Interviewer: How does a small helical binder cover a surface where aromatic and aliphatic side chains lie among arginines, lysines and polar amides? That is the problem posed by our target, a DNA-binding protein from Enterobacteriaceae.

The target sequence: MLRQSDINQAFRESILRNSKGYQYLHTRDFVSSLVCRGIHLSYSEANRWIERYQSCFADKTPDHTENRLWILRNMGRVM

The starting minibinder: SYEEMLRQLQNPLQQLREQLAQLEELERQGRGSAEVRREIRNVRGDIEFTQEQIQMAIYLMENPGYEEAHLRDFFEDHQ

Designer: It has to bury nonpolar surface without stranding polar groups. All structures and outcomes here are computed, with no experiment behind them. Each variant is made from, and compared with, the best design so far, the template.

Interviewer: Binder Leu60, in helix 2, touches target Arg73. Binder His70, in helix 3, meets target Tyr22, Arg73, Asn74 and Met75 and hydrogen-bonds to Leu72's backbone. Does p.Leu60Met with p.His70Leu gain or lose affinity?

Designer: It loses predicted affinity, and no reliable binding geometry emerges. Leucine cannot make histidine's side-chain hydrogen bond, which may matter, but either edit could be responsible.

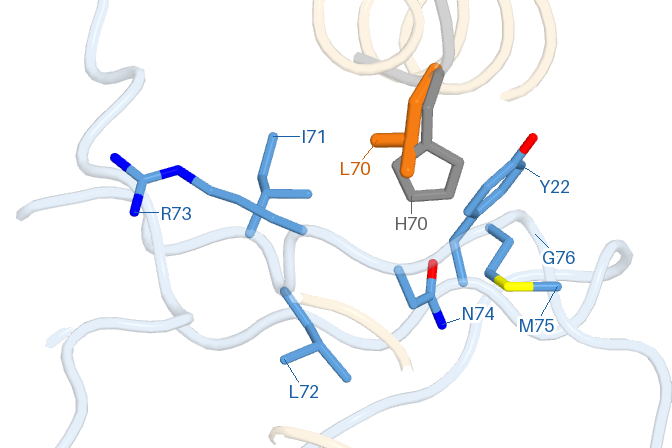
Binder edit p.His70Leu, with the old side chain gray, the new one orange and target residues, including Tyr22 and Leu72, blue. Only one of the repeated predictions is pictured each time, with dashes for its possible hydrogen bonds; only those that persist from model to model count as bonds in the text.

Interviewer: Binder Tyr66, in helix 3, rests against target Asn74. Would p.Tyr66Ala hurt the grip?

Designer: No, the predicted grip improves greatly, and this becomes the template. Alanine only grazes Asn74, and binder Tyr59 leaves target Arg77. The contacts don't explain the gain; perhaps the ring crowds this target loop.

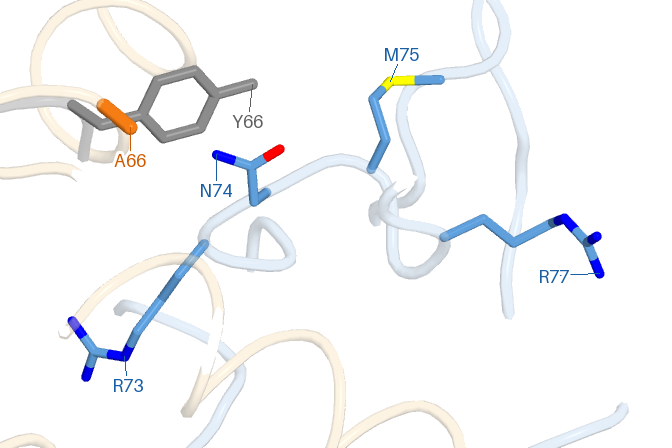
Binder edit p.Tyr66Ala beside target Asn74 and Arg77.

Interviewer: Binder Glu67, in helix 3, lies against target Arg73 in a salt bridge. Does p.Glu67Ile compromise binding?

Designer: Yes, severely in the prediction, which cannot place the binder with confidence. Isoleucine probably leaves the arginine without its charge partner.

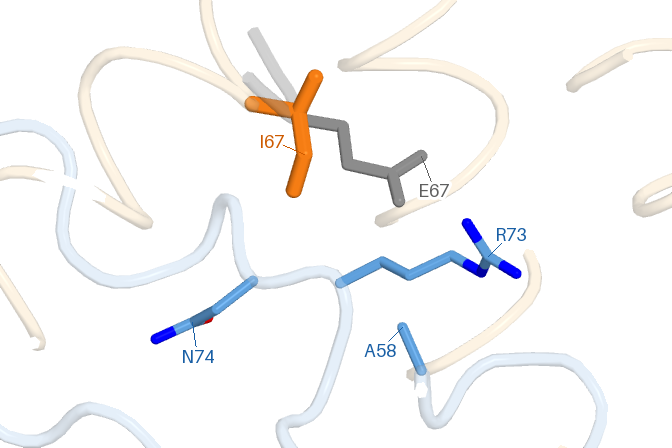
Binder edit p.Glu67Ile near target Ala58, Arg73 and Asn74.

Interviewer: Binder Met56, in helix 2, spans target Cys56, Leu72, Arg73, Asn74 and Gly76. Tell me whether p.Met56Asn gains or loses affinity when p.His70Arg also replaces the backbone-bonding histidine.

Designer: It loses modelled affinity. Asparagine hydrogen-bonds to target Asn74 but gives up methionine's other partners, while arginine keeps only target Tyr22 and Met75. Reduced coverage of the loop is a likely cause.

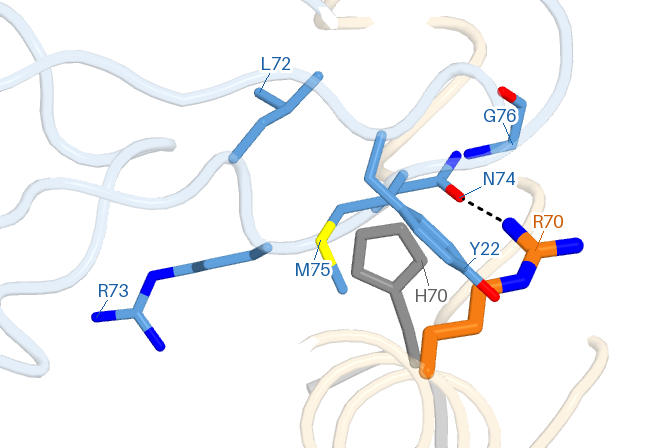
Binder edit p.His70Arg with target Tyr22, Leu72 and Met75.

Interviewer: Binder Pro12, in helix 1, and Ala57, in helix 2, make no lasting target contact. Would p.Pro12Lys with p.Ala57Val hurt the grip?

Designer: No, it is expected to improve, and both edits join the template. Lysine brushes target Tyr53 and Gln54, and valine brushes target Cys56. Removing a helical proline may steady the binder, though the effects aren't separated.

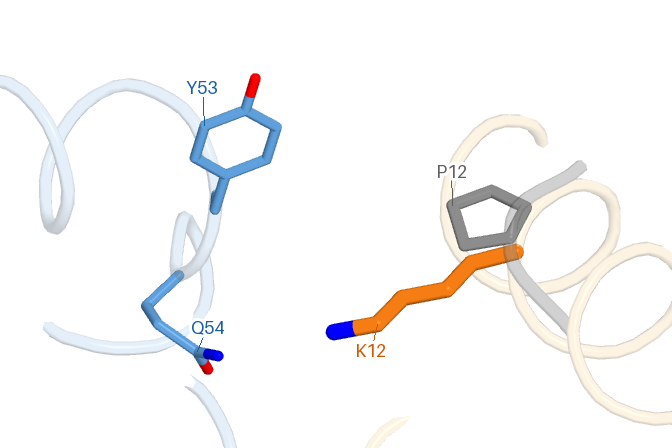
Binder edit p.Pro12Lys beside target Tyr53 and Gln54.

Interviewer: Binder Gly45, in helix 2, grazes target Arg12, and binder Phe75, in helix 3, covers target Lys60, Leu69 and Ile71. Do p.Gly45Glu and p.Phe75Ile, plus p.Met56His at the loop-spanning methionine, compromise binding?

Designer: No, predicted binding roughly matches the template, which stays. Glutamate pairs with target Arg12, but histidine keeps only target Leu72 and Asn74, and isoleucine only Lys60. A new salt bridge may offset lost packing.

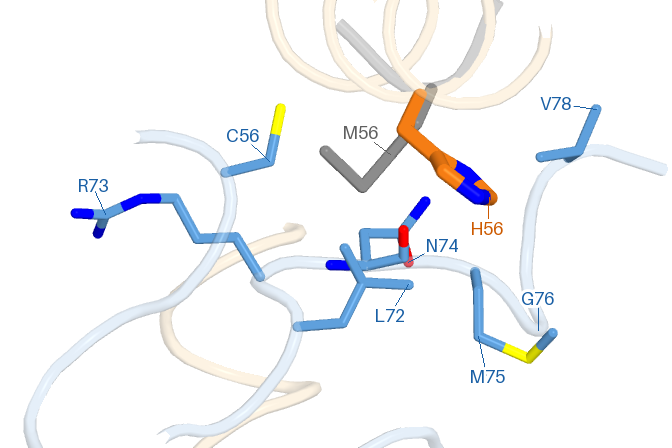
Binder edit p.Met56His among target Cys56, Leu72 and Asn74.

Interviewer: Binder Phe74, in helix 3, contacts target Tyr22, Tyr24 and Ile71. Does affinity rise or fall with p.Phe74Tyr and p.Glu67Asp, which shortens target Arg73's partner?

Designer: Computed affinity falls sharply, although aspartate keeps the salt bridge. Tyrosine trades target Tyr24 for Leu69, and binder Asp73 loses target Lys20 and Tyr22. Either edit might shift how helix 3 sits.

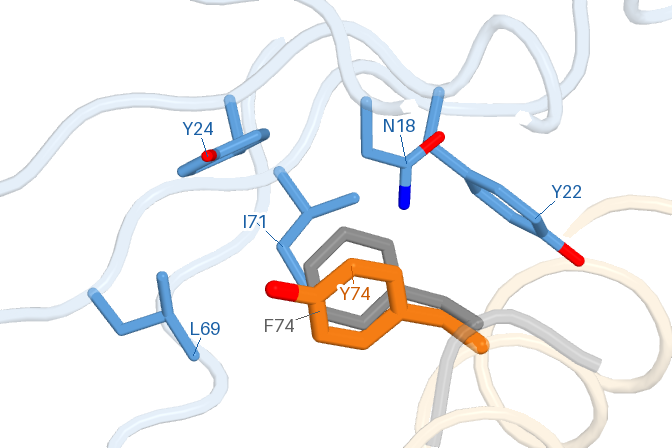
Binder edit p.Phe74Tyr with target Tyr22, Tyr24, Leu69 and Ile71.

Interviewer: Binder Leu60 now touches target Asn74, as binder Met56 does, while binder Glu67 holds target Arg73. Would p.Met56Ser, p.Leu60Asn and p.Glu67Trp hurt the grip?

Designer: Yes, they weaken predicted binding. Serine and asparagine hydrogen-bond to the target loop's backbone, and tryptophan covers target Ala58, Ile71, Leu72 and Arg73. That apparently cannot replace the salt bridge, methionine's reach and binder His70's backbone bond, all of which disappear.

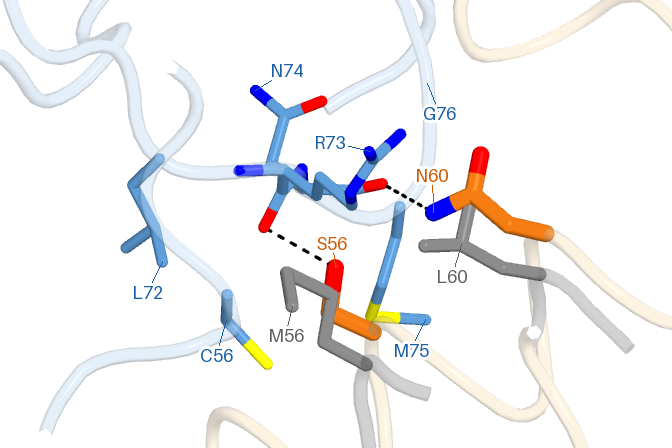
Binder edits p.Met56Ser and p.Leu60Asn beside target Arg73 and Asn74.

Interviewer: Do p.Glu67Gln and p.His70Trp, replacing the partners of target Arg73 and Leu72's backbone, compromise binding?

Designer: Yes, the modelled loss is large. Glutamine finds no stable partner. Tryptophan lies against target Tyr22, Ile71, Arg73 and Asn74 without the backbone bond. Bulk seems a poor substitute for these polar interactions.

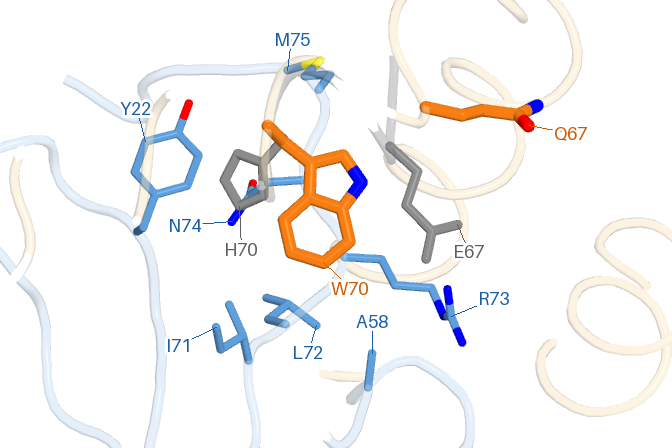
Binder edits p.His70Trp and p.Glu67Gln near target Tyr22 and Arg73.

Interviewer: Binder Asp77, in helix 3, forms a salt bridge with target Lys20. Does p.Asp77Phe, with p.Met56Trp at the methionine spanning target Cys56 and the Asn74 loop, gain or lose affinity?

Designer: It loses predicted affinity. Phenylalanine touches Lys20 without pairing charges, and tryptophan reaches only target Leu72. A rigid ring may follow this surface less well than methionine, though both edits could contribute.

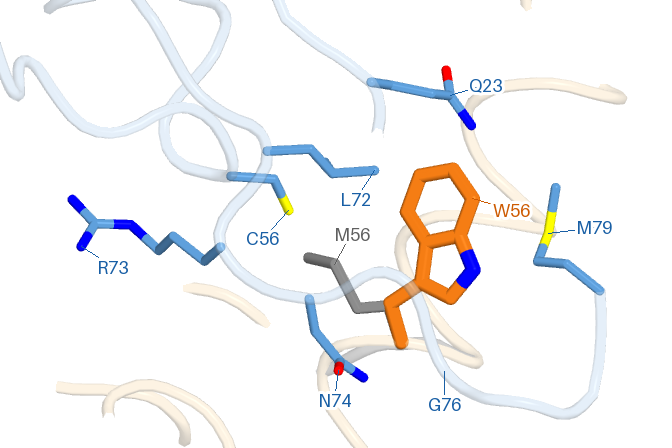
Binder edit p.Met56Trp near target Cys56, Leu72 and Arg73.

Interviewer: Binder Lys12 and Val57 skim the target, while binder His70 bonds to its backbone. Would p.Lys12Gln, p.Val57Ala and p.His70Tyr hurt the grip?

Designer: Yes, the computed grip is far weaker. Glutamine grazes target Tyr53, and alanine loses contact. Tyrosine keeps histidine's neighbours but not its bond to target Leu72. That loss is a plausible cause, but the other edits also undo a favorable pair.

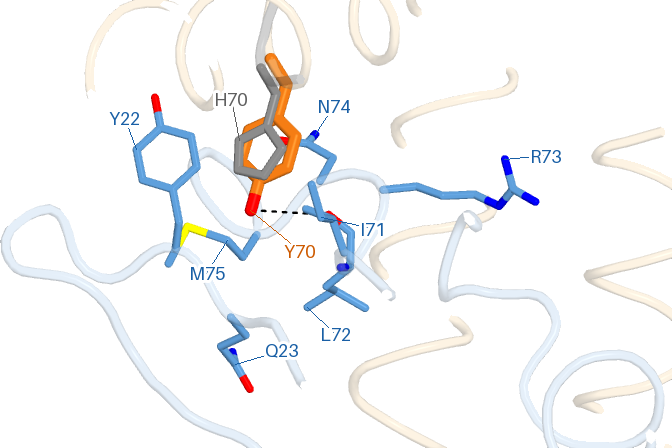
Binder edit p.His70Tyr with target Tyr22, Leu72 and Met75.

Interviewer: Binder Glu39, in helix 2, now only skims target Ser5. Does p.Glu39Lys compromise binding?

Designer: No, it about matches the template in the prediction and isn't kept. Lysine settles against target Leu2. This peripheral position seems to tolerate either charge.

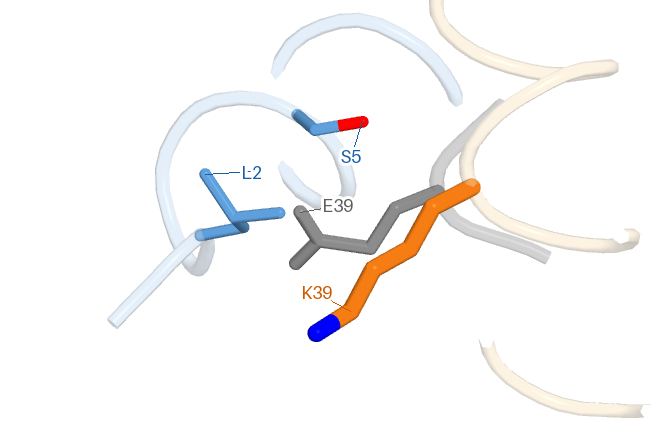
Binder edit p.Glu39Lys beside target Leu2 and Ser5.

Interviewer: Binder Gln55, in helix 2, has no regular target partner. Tell me whether p.Gln55Tyr gains or loses affinity.

Designer: Neither; predicted affinity is essentially unchanged, and the template stays. The ring just reaches target Arg77, probably burying too little to matter.

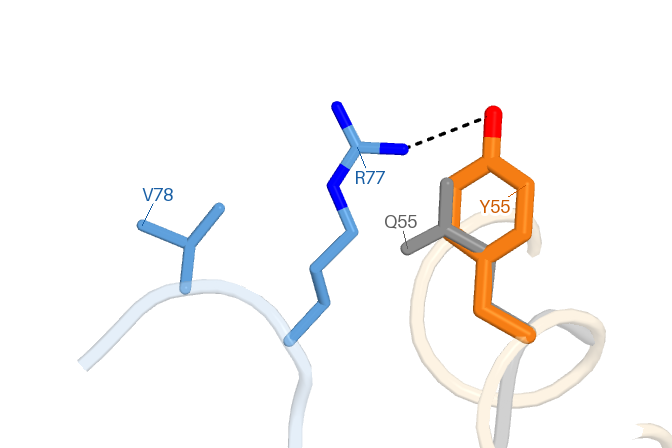
Binder edit p.Gln55Tyr near target Arg77 and Val78.

Interviewer: Binder Met56 and His70 both engage the target from Leu72 to Asn74. Would p.Met56Gln with p.His70Asp hurt the grip?

Designer: Yes, modelled binding weakens greatly. Glutamine retains target Leu72 and Asn74 but loses Cys56. Aspartate gains a salt bridge to target Arg77 but lacks the backbone bond. The new charge pair apparently cannot repay the looser fit.

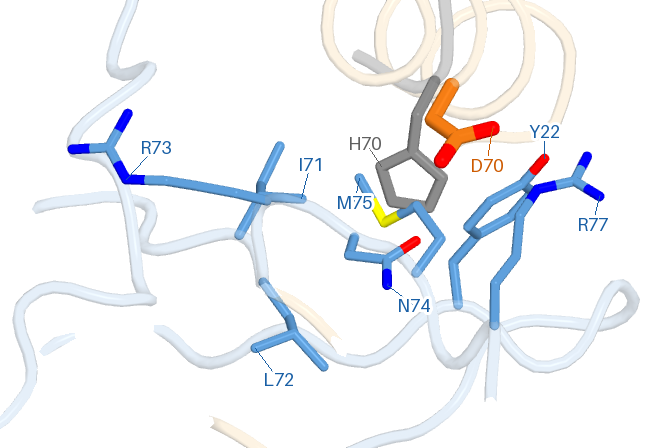
Binder edit p.His70Asp with target Tyr22, Met75 and Arg77.

Interviewer: Does p.Asp77Ser, removing a binder charge paired with target Lys20, compromise binding?

Designer: No, expected binding is about level, so the template stands. Serine still touches Lys20 and hydrogen-bonds to target Asn18, which may compensate for the salt bridge.

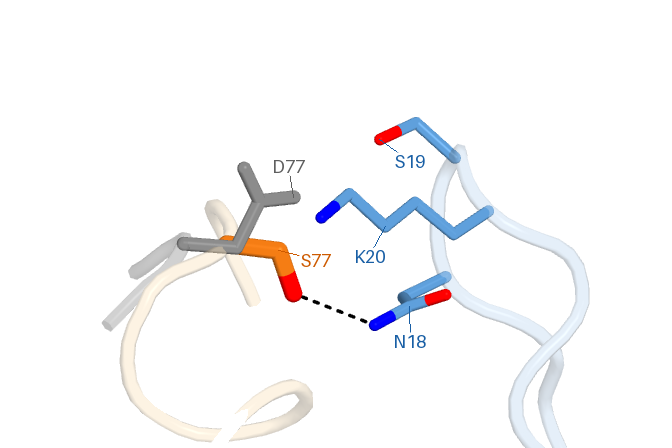
Binder edit p.Asp77Ser beside target Asn18 and Lys20.

Interviewer: Binder Gln53, in helix 2, hydrogen-bonds to target Gln54 and touches target Cys56. Does p.Gln53Val gain or lose affinity?

Designer: It loses a great deal of predicted affinity. Valine keeps Cys56 but cannot make the hydrogen bond. Binder Met5, Phe49 and Met56 also lose target Ser55, Phe11 and Arg73, respectively, suggesting that glutamine helps seat the surrounding interface.

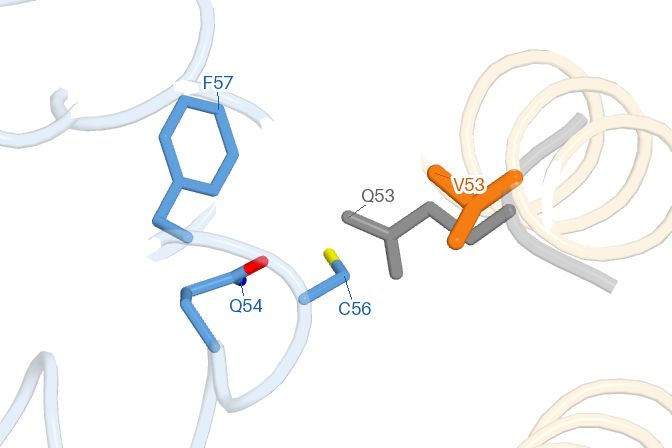
Binder edit p.Gln53Val with target Gln54, Cys56 and Phe57.

Interviewer: In binder helix 2, Arg38 pairs with target Asp6, and Phe49 nestles among target Phe11, Arg12, Ile15 and Phe57. In helix 3, Leu71 meets target Lys60 and Ile71. Would p.Arg38Trp, p.Phe49Tyr and p.Leu71Pro hurt the grip?

Designer: Yes, the predicted loss is severe, with no dependable arrangement of the complex. Removing a salt bridge, burying a hydroxyl or putting proline in a helix could each contribute.

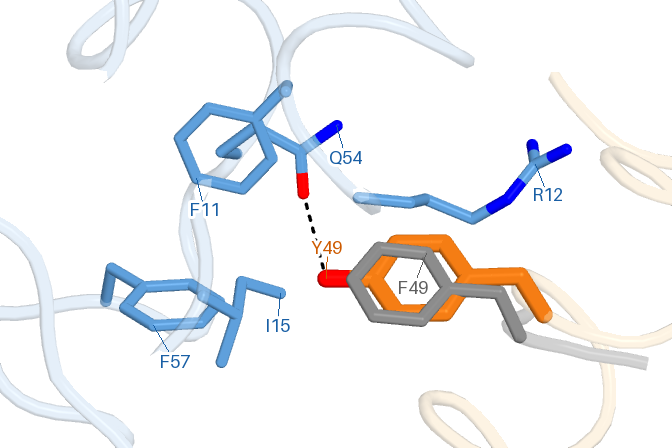
Binder edit p.Phe49Tyr among target Phe11, Arg12, Ile15 and Phe57.

Interviewer: Binder Asn42, in helix 2, touches target Ser5 and hydrogen-bonds to target Asp6 and, through backbone, Arg12. Binder Gly45 grazes that arginine, and binder Phe75 covers target Lys60, Leu69 and Ile71. Do p.Asn42Leu, p.Gly45Glu and p.Phe75Ala compromise binding?

Designer: No, they are a predicted improvement and enter the template. Leucine rests on target Ser5 and Gln9, glutamate pairs with target Arg12, and alanine has no lasting contact. Binder Glu52 also pairs with target Arg77. Helix 2's gains may outweigh the lost ring, but p.Gly45Glu also appears in a neutral variant, so it cannot take sole credit.

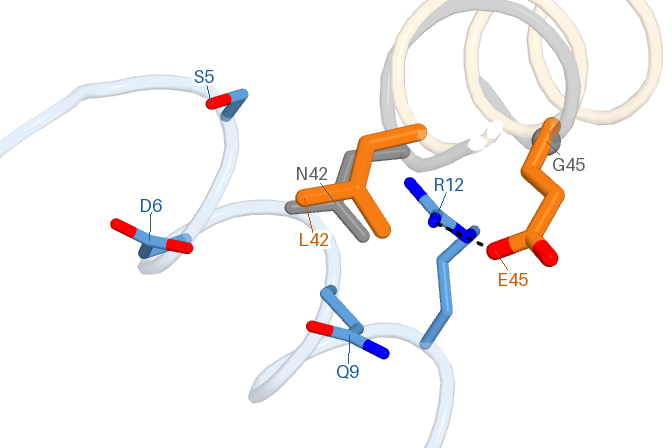
Binder edits p.Asn42Leu and p.Gly45Glu near target Ser5, Gln9 and Arg12.

Interviewer: Binder Leu60 touches target Asn74, and binder His70 bonds to target Leu72's backbone. Does p.Leu60Ile with p.His70Asn gain or lose affinity?

Designer: It loses computed affinity. Yet isoleucine adds target Arg73, and asparagine hydrogen-bonds to the backbone of target Leu72, Arg73 and Met75. The contacts don't readily explain this; lost packing against Met75 or isoleucine's lower helix propensity might contribute.

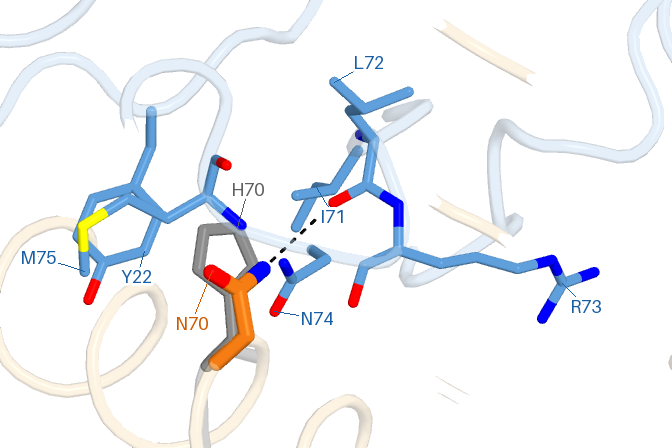
Binder edit p.His70Asn with target Leu72, Arg73 and Met75.

Interviewer: Which design comes out best overall?

Designer: The one carrying p.Pro12Lys, p.Asn42Leu, p.Gly45Glu, p.Ala57Val, p.Tyr66Ala and p.Phe75Ala. Its predicted binding is far better than the start's, with a confidently modelled interface.

Its sequence: SYEEMLRQLQNKLQQLREQLAQLEELERQGRGSAEVRREIRLVREDIEFTQEQIQMVIYLMENPGAEEAHLRDFAEDHQ

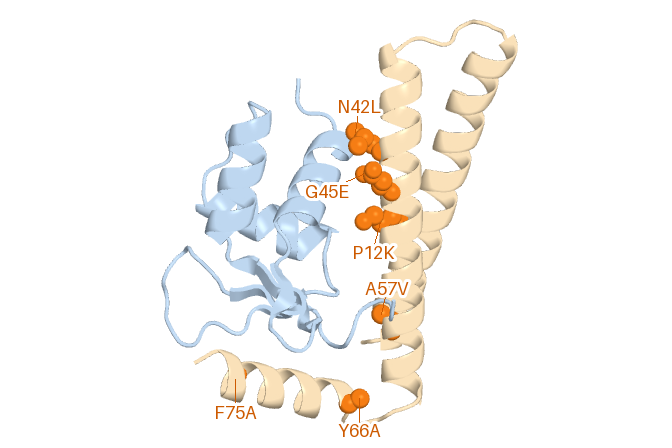
The whole final complex, with the target pale blue, the binder pale orange and side chains differing from the start as orange spheres.

Interviewer: So what does this target want from a binder?

Designer: Along binder helix 2, the predictions favor a nonpolar core with polar partners around it. Binder Phe49 sits against target Phe11 and Ile15, flexible binder Met56 spans target Cys56 and the Asn74 loop, and binder Gln53 hydrogen-bonds to target Gln54. Acids at binder positions 45, 46 and 52 meet target Arg12 and Arg77.

On helix 3, they favor small Ala66, Glu67 for target Arg73, and Phe74 against target Tyr22, Tyr24 and Ile71. Binder His70 combines ring packing with a bond to the target backbone. Every variant replacing it fares worse, although each carries other edits too.

Binder positions 39, 55 and 77 look more tolerant, and the ring at 75 appears dispensable. The predictions argue most directly against tyrosine at 66 and branched nonpolar residues at 53 or 67, and more tentatively against helical prolines or replacing Met56 and His70.